Nanobody mutations against a bacterial HMA domain

The target is a bacterial protein containing a heavy-metal-associated (HMA) domain. The site spans two helices and the neighbouring loops and strand ends.

Target sequence: MAQVKKVTLNIQGMHCNSCASGIQMVLQSTDGVLNASANYDAKKGEVEFDEERTNIDAILKAIEQLGYKAMPQ

Starting nanobody (VHH): EVQLVESGGGLVQAGGSLRLSCAASGFTVSDYRMDWYRQAPGKQRVVVASIFRSGITAYSNSVKGRFTISRDNAKNTVYLQMNSLKPEDTAVYYCAADRAGVDYEEPEHYWGQGTQVTVSS

In silico complex, binder last:
Amino acid sequence: MAQVKKVTLNIQGMHCNSCASGIQMVLQSTDGVLNASANYDAKKGEVEFDEERTNIDAILKAIEQLGYKAMPQ
Amino acid sequence: EVQLVESGGGLVQAGGSLRLSCAASGFTVSDYRMDWYRQAPGKQRVVVASIFRSGITAYSNSVKGRFTISRDNAKNTVYLQMNSLKPEDTAVYYCAADRAGVDYEEPEHYWGQGTQVTVSS
Repeated sequence: MAQVKKVTLNIQGMHCNSCASGIQMVLQSTDGVLNASANYDAKKGEVEFDEERTNIDAILKAIEQLGYKAMPQ
Repeated sequence: EVQLVESGGGLVQAGGSLRLSCAASGFTVSDYRMDWYRQAPGKQRVVVASIFRSGITAYSNSVKGRFTISRDNAKNTVYLQMNSLKPEDTAVYYCAADRAGVDYEEPEHYWGQGTQVTVSS
């Protein structure tokens, strides 16, 4: 039924752990996102999402609206 | 001179409500990501609500649906409306401002002194 995809993101513009927490909170509230995490030290995020409800481009755009930039690894 | 001054904390019974205020001076709140953090006794300080420059809001799972962050640009003030309070919400609440993102080479990060919220059962 749902096609779950897991993508690792490289994230630019974070400079403390609070940035990572903010990105994570926004992604976890985004429709179609099942799981999300972000790590400041690694400059990375991970997102699991339902391809029937959202897509990677929408997720990247959500991060960009916060002032950061993300690219799939 | 940058200042963040929190107010509105206090003692409240479970199920009650409080509204915290964070009055800012020395910068414009709409230019910053504004956060509310909390620190329970013996625990690390964690973010519970954020309002980004764009106006997008985000919440931790522990407070989602119960807390609302907002800002009043005319008063240069950020609020945290806390409803349906639980004893586990007991903490010192801090207002913070962060100027981070790809547009800023040097981060700016400011903290308030905190306001105590105690929720009794």

All structures and binding effects here are computed, and none has been measured. Numbering is sequential along each chain and follows no antibody scheme. Mutations are always in the binder, and each variant is compared with the template, the best design so far.

R to K at position 33, in CDR1, is predicted to improve binding. The arginine hydrogen-bonds to the backbone of target S18. The lysine keeps that bond and also reaches the serine's hydroxyl, as binder D35 now does, so its slimmer tip may suit this polar spot. Binder F52 trades target V26 for Y68. This variant becomes the template.

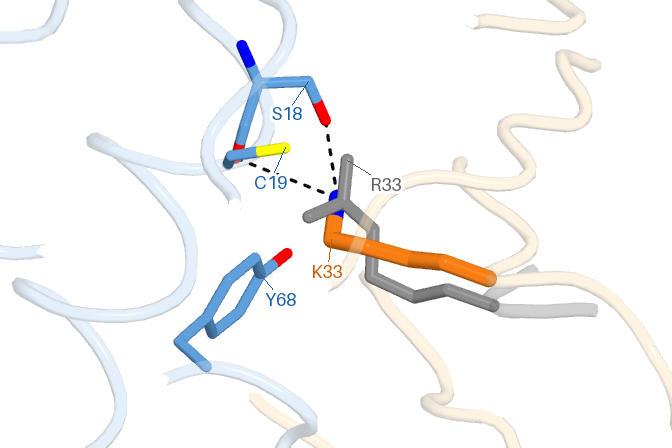
R to K at position 33 near target S18, C19 and Y68, with the old side chain gray, the new one orange and target residues blue. Dashes in these pictures mark polar contacts in a single prediction; the text follows the consensus of the predictions, so the two can differ.

I to W at position 56, in CDR2, is expected to hurt greatly. The isoleucine rests against target Q65 and L66, whereas the tryptophan meets V26 and L66 and loses Q65. The broad ring probably fits less well between the helices.

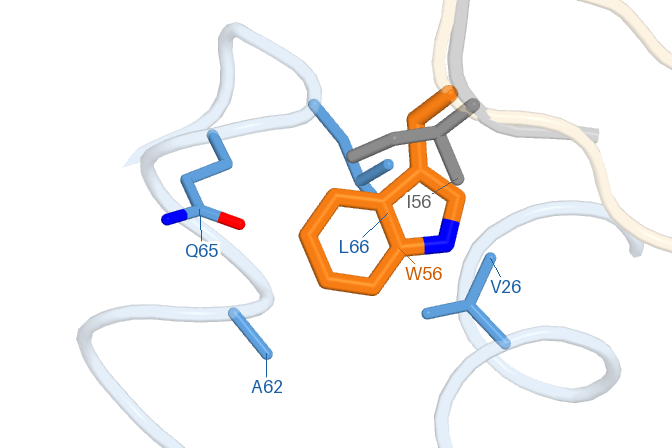
I to W at position 56, with target V26, A62, Q65 and L66.

With K to A at position 33, I to V at 56, R to N at 99 and Y to Q at 104, predicted binding is sharply reduced. Binder positions 33 and 35 stop bonding to target S18, and the valine falls short of target Q65. In CDR3, position 99 loses a faint contact with target H15, while 104 gains a backbone hydrogen bond to it. The losses at S18 are a plausible cause, but no mutation is isolated.

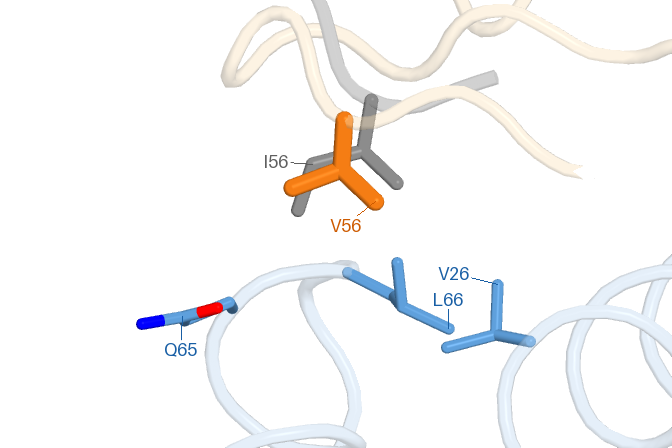
I to V at position 56, with target V26, Q65 and L66.

D to H at position 35, in CDR1, makes the modelled interaction much weaker. The aspartate hydrogen-bonds to target S18, and a bulkier ring may be unable to take its place. The variant cannot be placed reliably on the target, so its contacts are unknown.

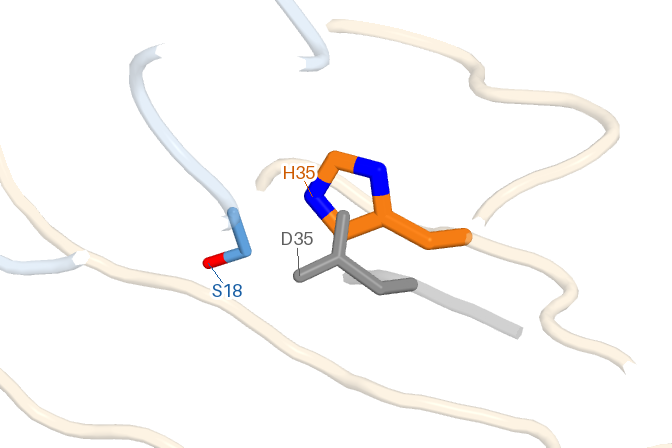
D to H at position 35, with target S18.

A to L at position 58, in CDR2, is predicted to impair binding severely. The alanine lies against target M25, and with leucine no dependable complex emerges. There may be too little room beside the helix.

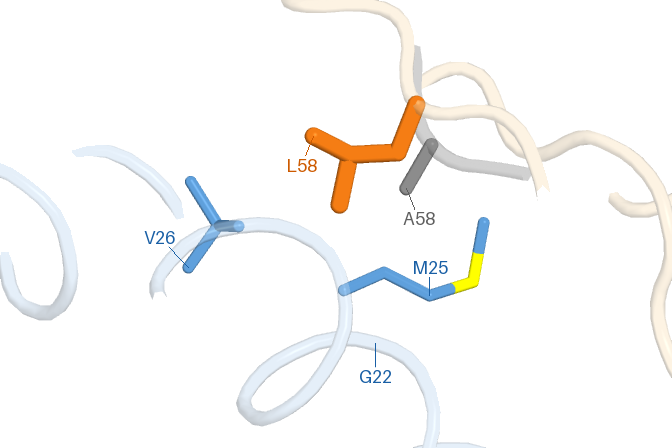
A to L at position 58, with target G22, M25 and V26.

D to Q at position 35 is expected to hurt badly, and it leaves the binding arrangement uncertain. Glutamine can form hydrogen bonds, as histidine can, which suggests that aspartate's short reach or negative charge matters near target S18.

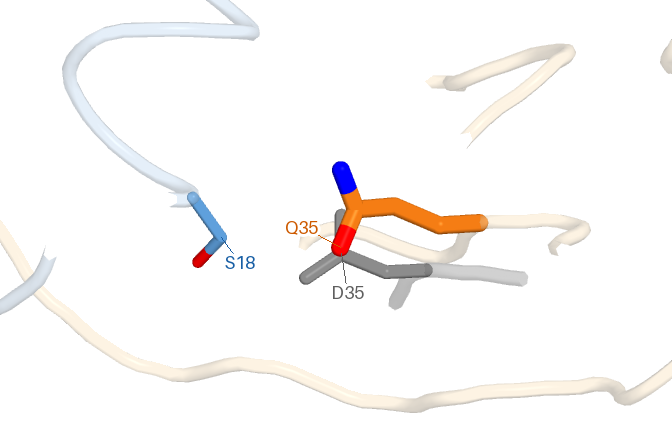
D to Q at position 35, with target S18.

S to I at position 50, in CDR2, makes the modelled interaction much stronger. The serine only grazes target M25, while the isoleucine lightly brushes S18, G22 and M25. These touches hardly explain so large a gain, though the larger nonpolar side chain may help seat the binder. Binder K33 gives up its bond to the target S18 backbone and meets C19, binder D98 meets target C16, and binder A100 moves from target H15 to Y68. The template now includes I50.

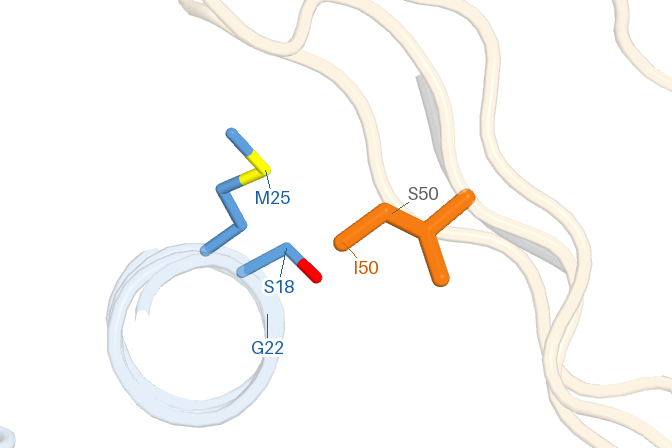
S to I at position 50, with target S18, G22 and M25.

Combining D to Q at position 35, F to W at 52, T to V at 57 and A to V at 58 greatly reduces predicted binding. Binder positions 35 and 37 lose their hydrogen bonds to target S18. In CDR2, the tryptophan exchanges target Y68 for V26, position 57 loses its faint touch on V26, and position 58 gains contact with it. The mutation at 35 was harmful alone on the earlier template, so it probably contributes.

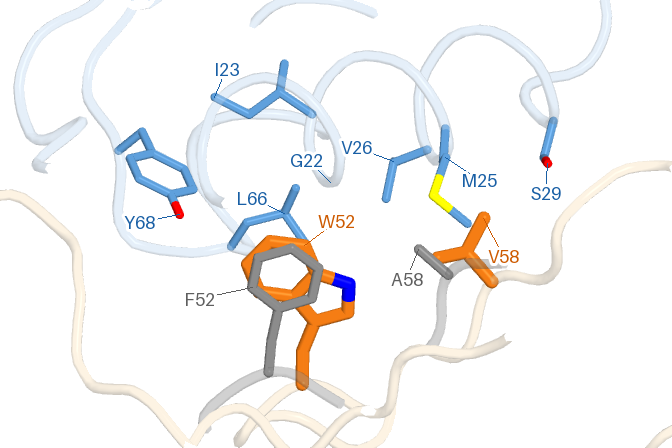
F to W at position 52 and A to V at 58, with target G22, M25, V26, L66 and Y68.

K to F at position 33 is predicted to impair binding heavily. The ring leans on target Y68, but the lysine's bond to S18 and contact with C19 disappear, as does the bond from binder D35 to target S18. Aromatic contact seems a poor substitute for this polar network.

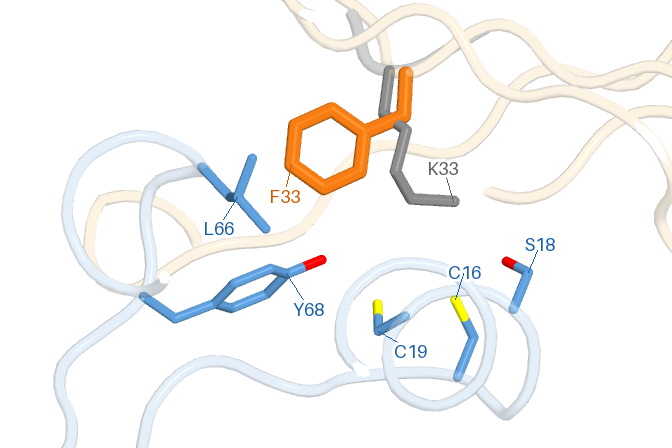
K to F at position 33, with target S18, C19 and Y68.

G to A at position 101, in CDR3, is expected to hurt. The glycine backbone hydrogen-bonds to target H15 and to the backbone of G13, whereas alanine only skims them. Binder Y104 also loses its backbone bond to target H15. The loop may need glycine's small size or flexibility to lie this close.

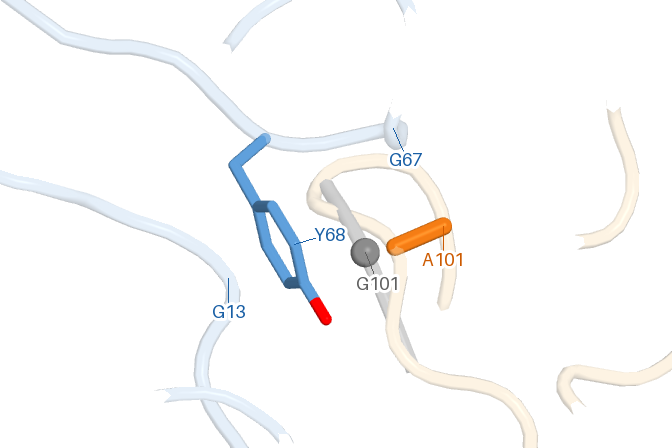
G to A at position 101, with target G13, G67 and Y68.

With K to R at position 33, D to L at 35, F to L at 52 and Y to Q at 104, the modelled interaction gets far weaker. The replaced residues engage target H15, S18, C19, G22, L66 and Y68. No trustworthy complex is obtained, so the cause cannot be traced.

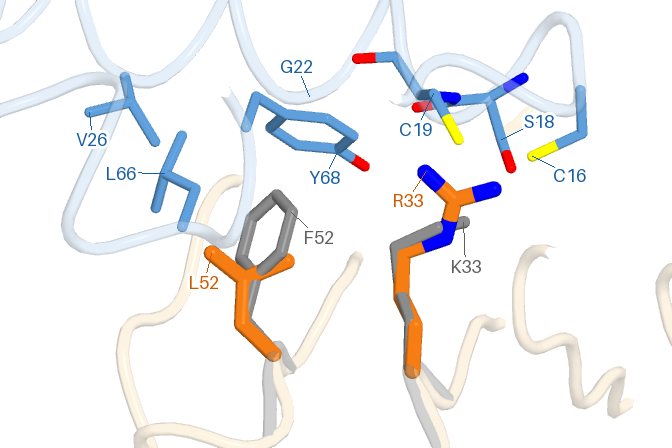
K to R at position 33 and F to L at 52, overlaid on the template's pose, with target S18, C19, G22, L66 and Y68.

A to G at position 58 leaves predicted binding essentially unchanged. Its contact with target M25 fades while binder I50 settles against that methionine, perhaps compensating. The template keeps alanine.

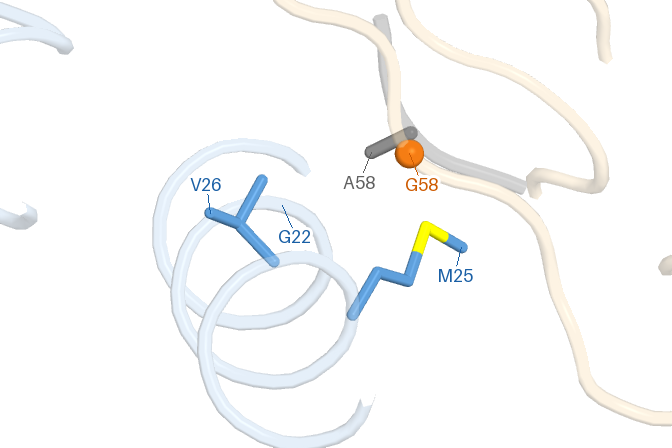
A to G at position 58, with target G22, M25 and V26.

Together, A to G at position 58, A to S at 100, Y to F at 104 and P to G at 107 are expected to help. The serine keeps alanine's contact with target Y68 and adds a hydrogen bond to it. The phenylalanine retains the backbone bond to target H15, while the glycines at 58 and 107 only graze M25 and H15, respectively. Binder I50 and I56 gain contact with target M25 and V26. The new bond may contribute, but the gain belongs to the whole set, which is carried into the template.

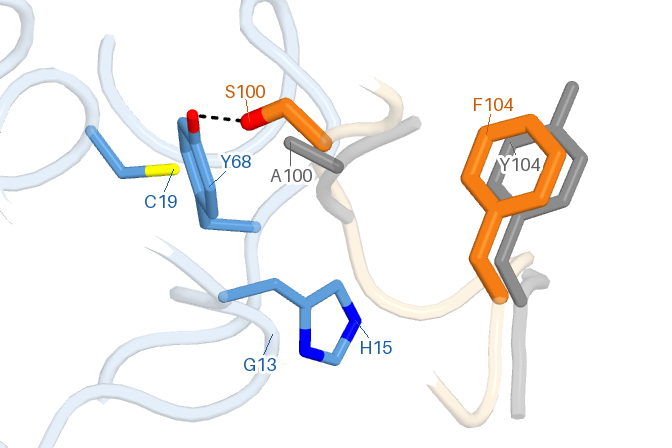
A to S at position 100 and Y to F at 104, with target G13, H15, C19 and Y68.

K to R at position 33 strongly reduces predicted binding. Arginine still engages target S18 and C19 and even adds a hydrogen bond to Y68. However, binder D35, D98 and G101 lose their links to target S18, C16 and H15, respectively. The larger head group seems to gain contacts at its neighbours' expense.

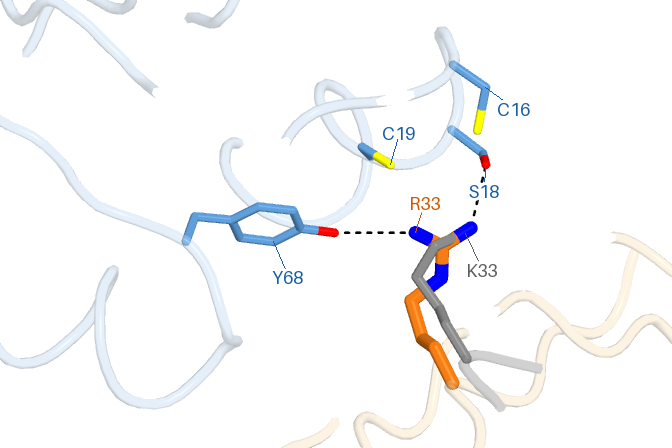
K to R at position 33, with target C16, S18, C19 and Y68.

V to N at position 102, in CDR3, is expected to hurt greatly. The valine nestles against target Q12 and Y68 and pairs backbone to backbone with G67. Asparagine holds no lasting contact, and the binder's backbone bonds from G101 to target G13 and from F104 to target H15 also go. The nonpolar valine probably anchors the loop.

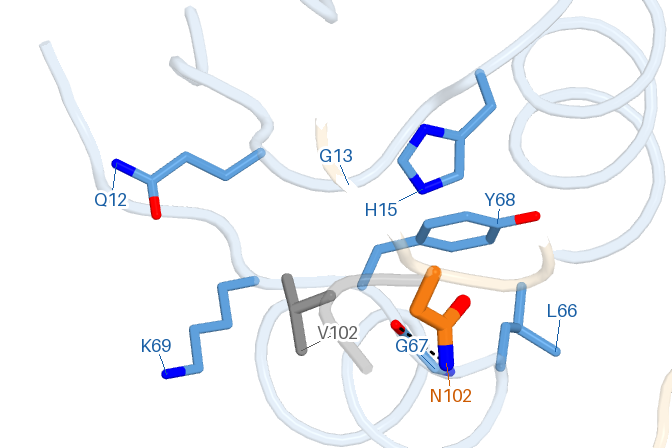
V to N at position 102, with target Q12, G13, H15, G67 and Y68.

Y to E at position 59, in CDR2, makes the modelled interaction weaker. Both residues merely brush target M25, and elsewhere binder D98 loses target C16. The contacts offer no clear explanation.

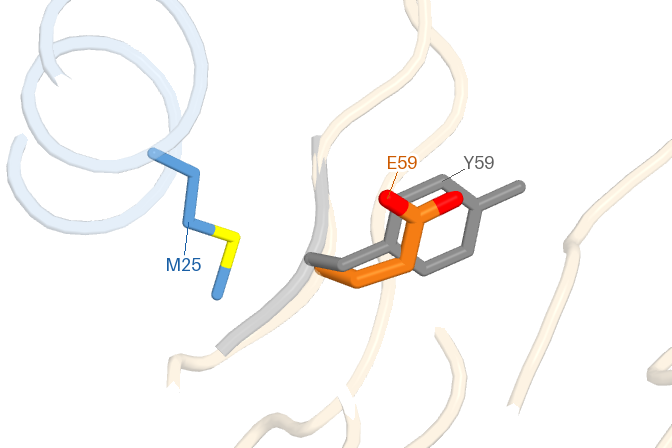
Y to E at position 59, with target M25.

A variant with K to M at position 33, I to Q at 50, Y to W at 59 and G to L at 101 is predicted to impair binding severely. It removes the amine that bonds to target S18, the nonpolar side chain on M25 and the glycine beside G13. Its placement is unresolved, and no single mutation can be blamed.

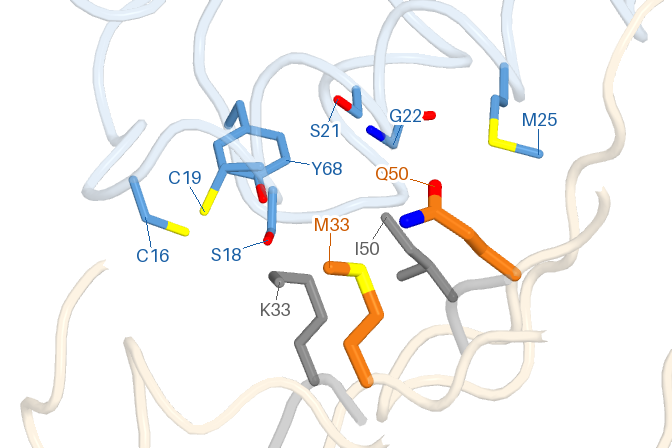
I to Q at position 50 and K to M at 33, with target S18, C19, G22 and M25.

The best design overall carries R to K at position 33, S to I at 50, A to G at 58, A to S at 100, Y to F at 104 and P to G at 107. Its predicted binding is much improved over the start, and its interface is modelled with confidence.

Final nanobody: EVQLVESGGGLVQAGGSLRLSCAASGFTVSDYKMDWYRQAPGKQRVVVAIIFRSGITGYSNSVKGRFTISRDNAKNTVYLQMNSLKPEDTAVYYCAADRSGVDFEEGEHYWGQGTQVTVSS

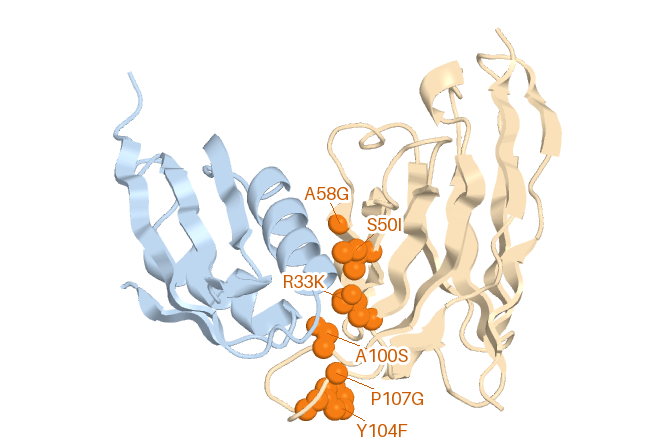
The final complex, with the target pale blue, the binder pale orange and side chains that differ from the start as orange spheres.

The predictions favor a compact polar cluster around target S18, made of binder K33, D35 and framework Y37. Beside it they favor nonpolar side chains across the helices: binder I50 on target S18 and M25, F52 on G22, L66 and Y68, and I56 on V26, Q65 and L66. In CDR3 they favor G101 and V102, whose backbones bond to target G13 and G67, and possibly a small hydroxyl side chain at 100 for target Y68. They argue against arginine or phenylalanine at binder position 33, replacing the aspartate at 35, extra bulk at 56, 58 or 101, glutamate at 59 and asparagine at 102.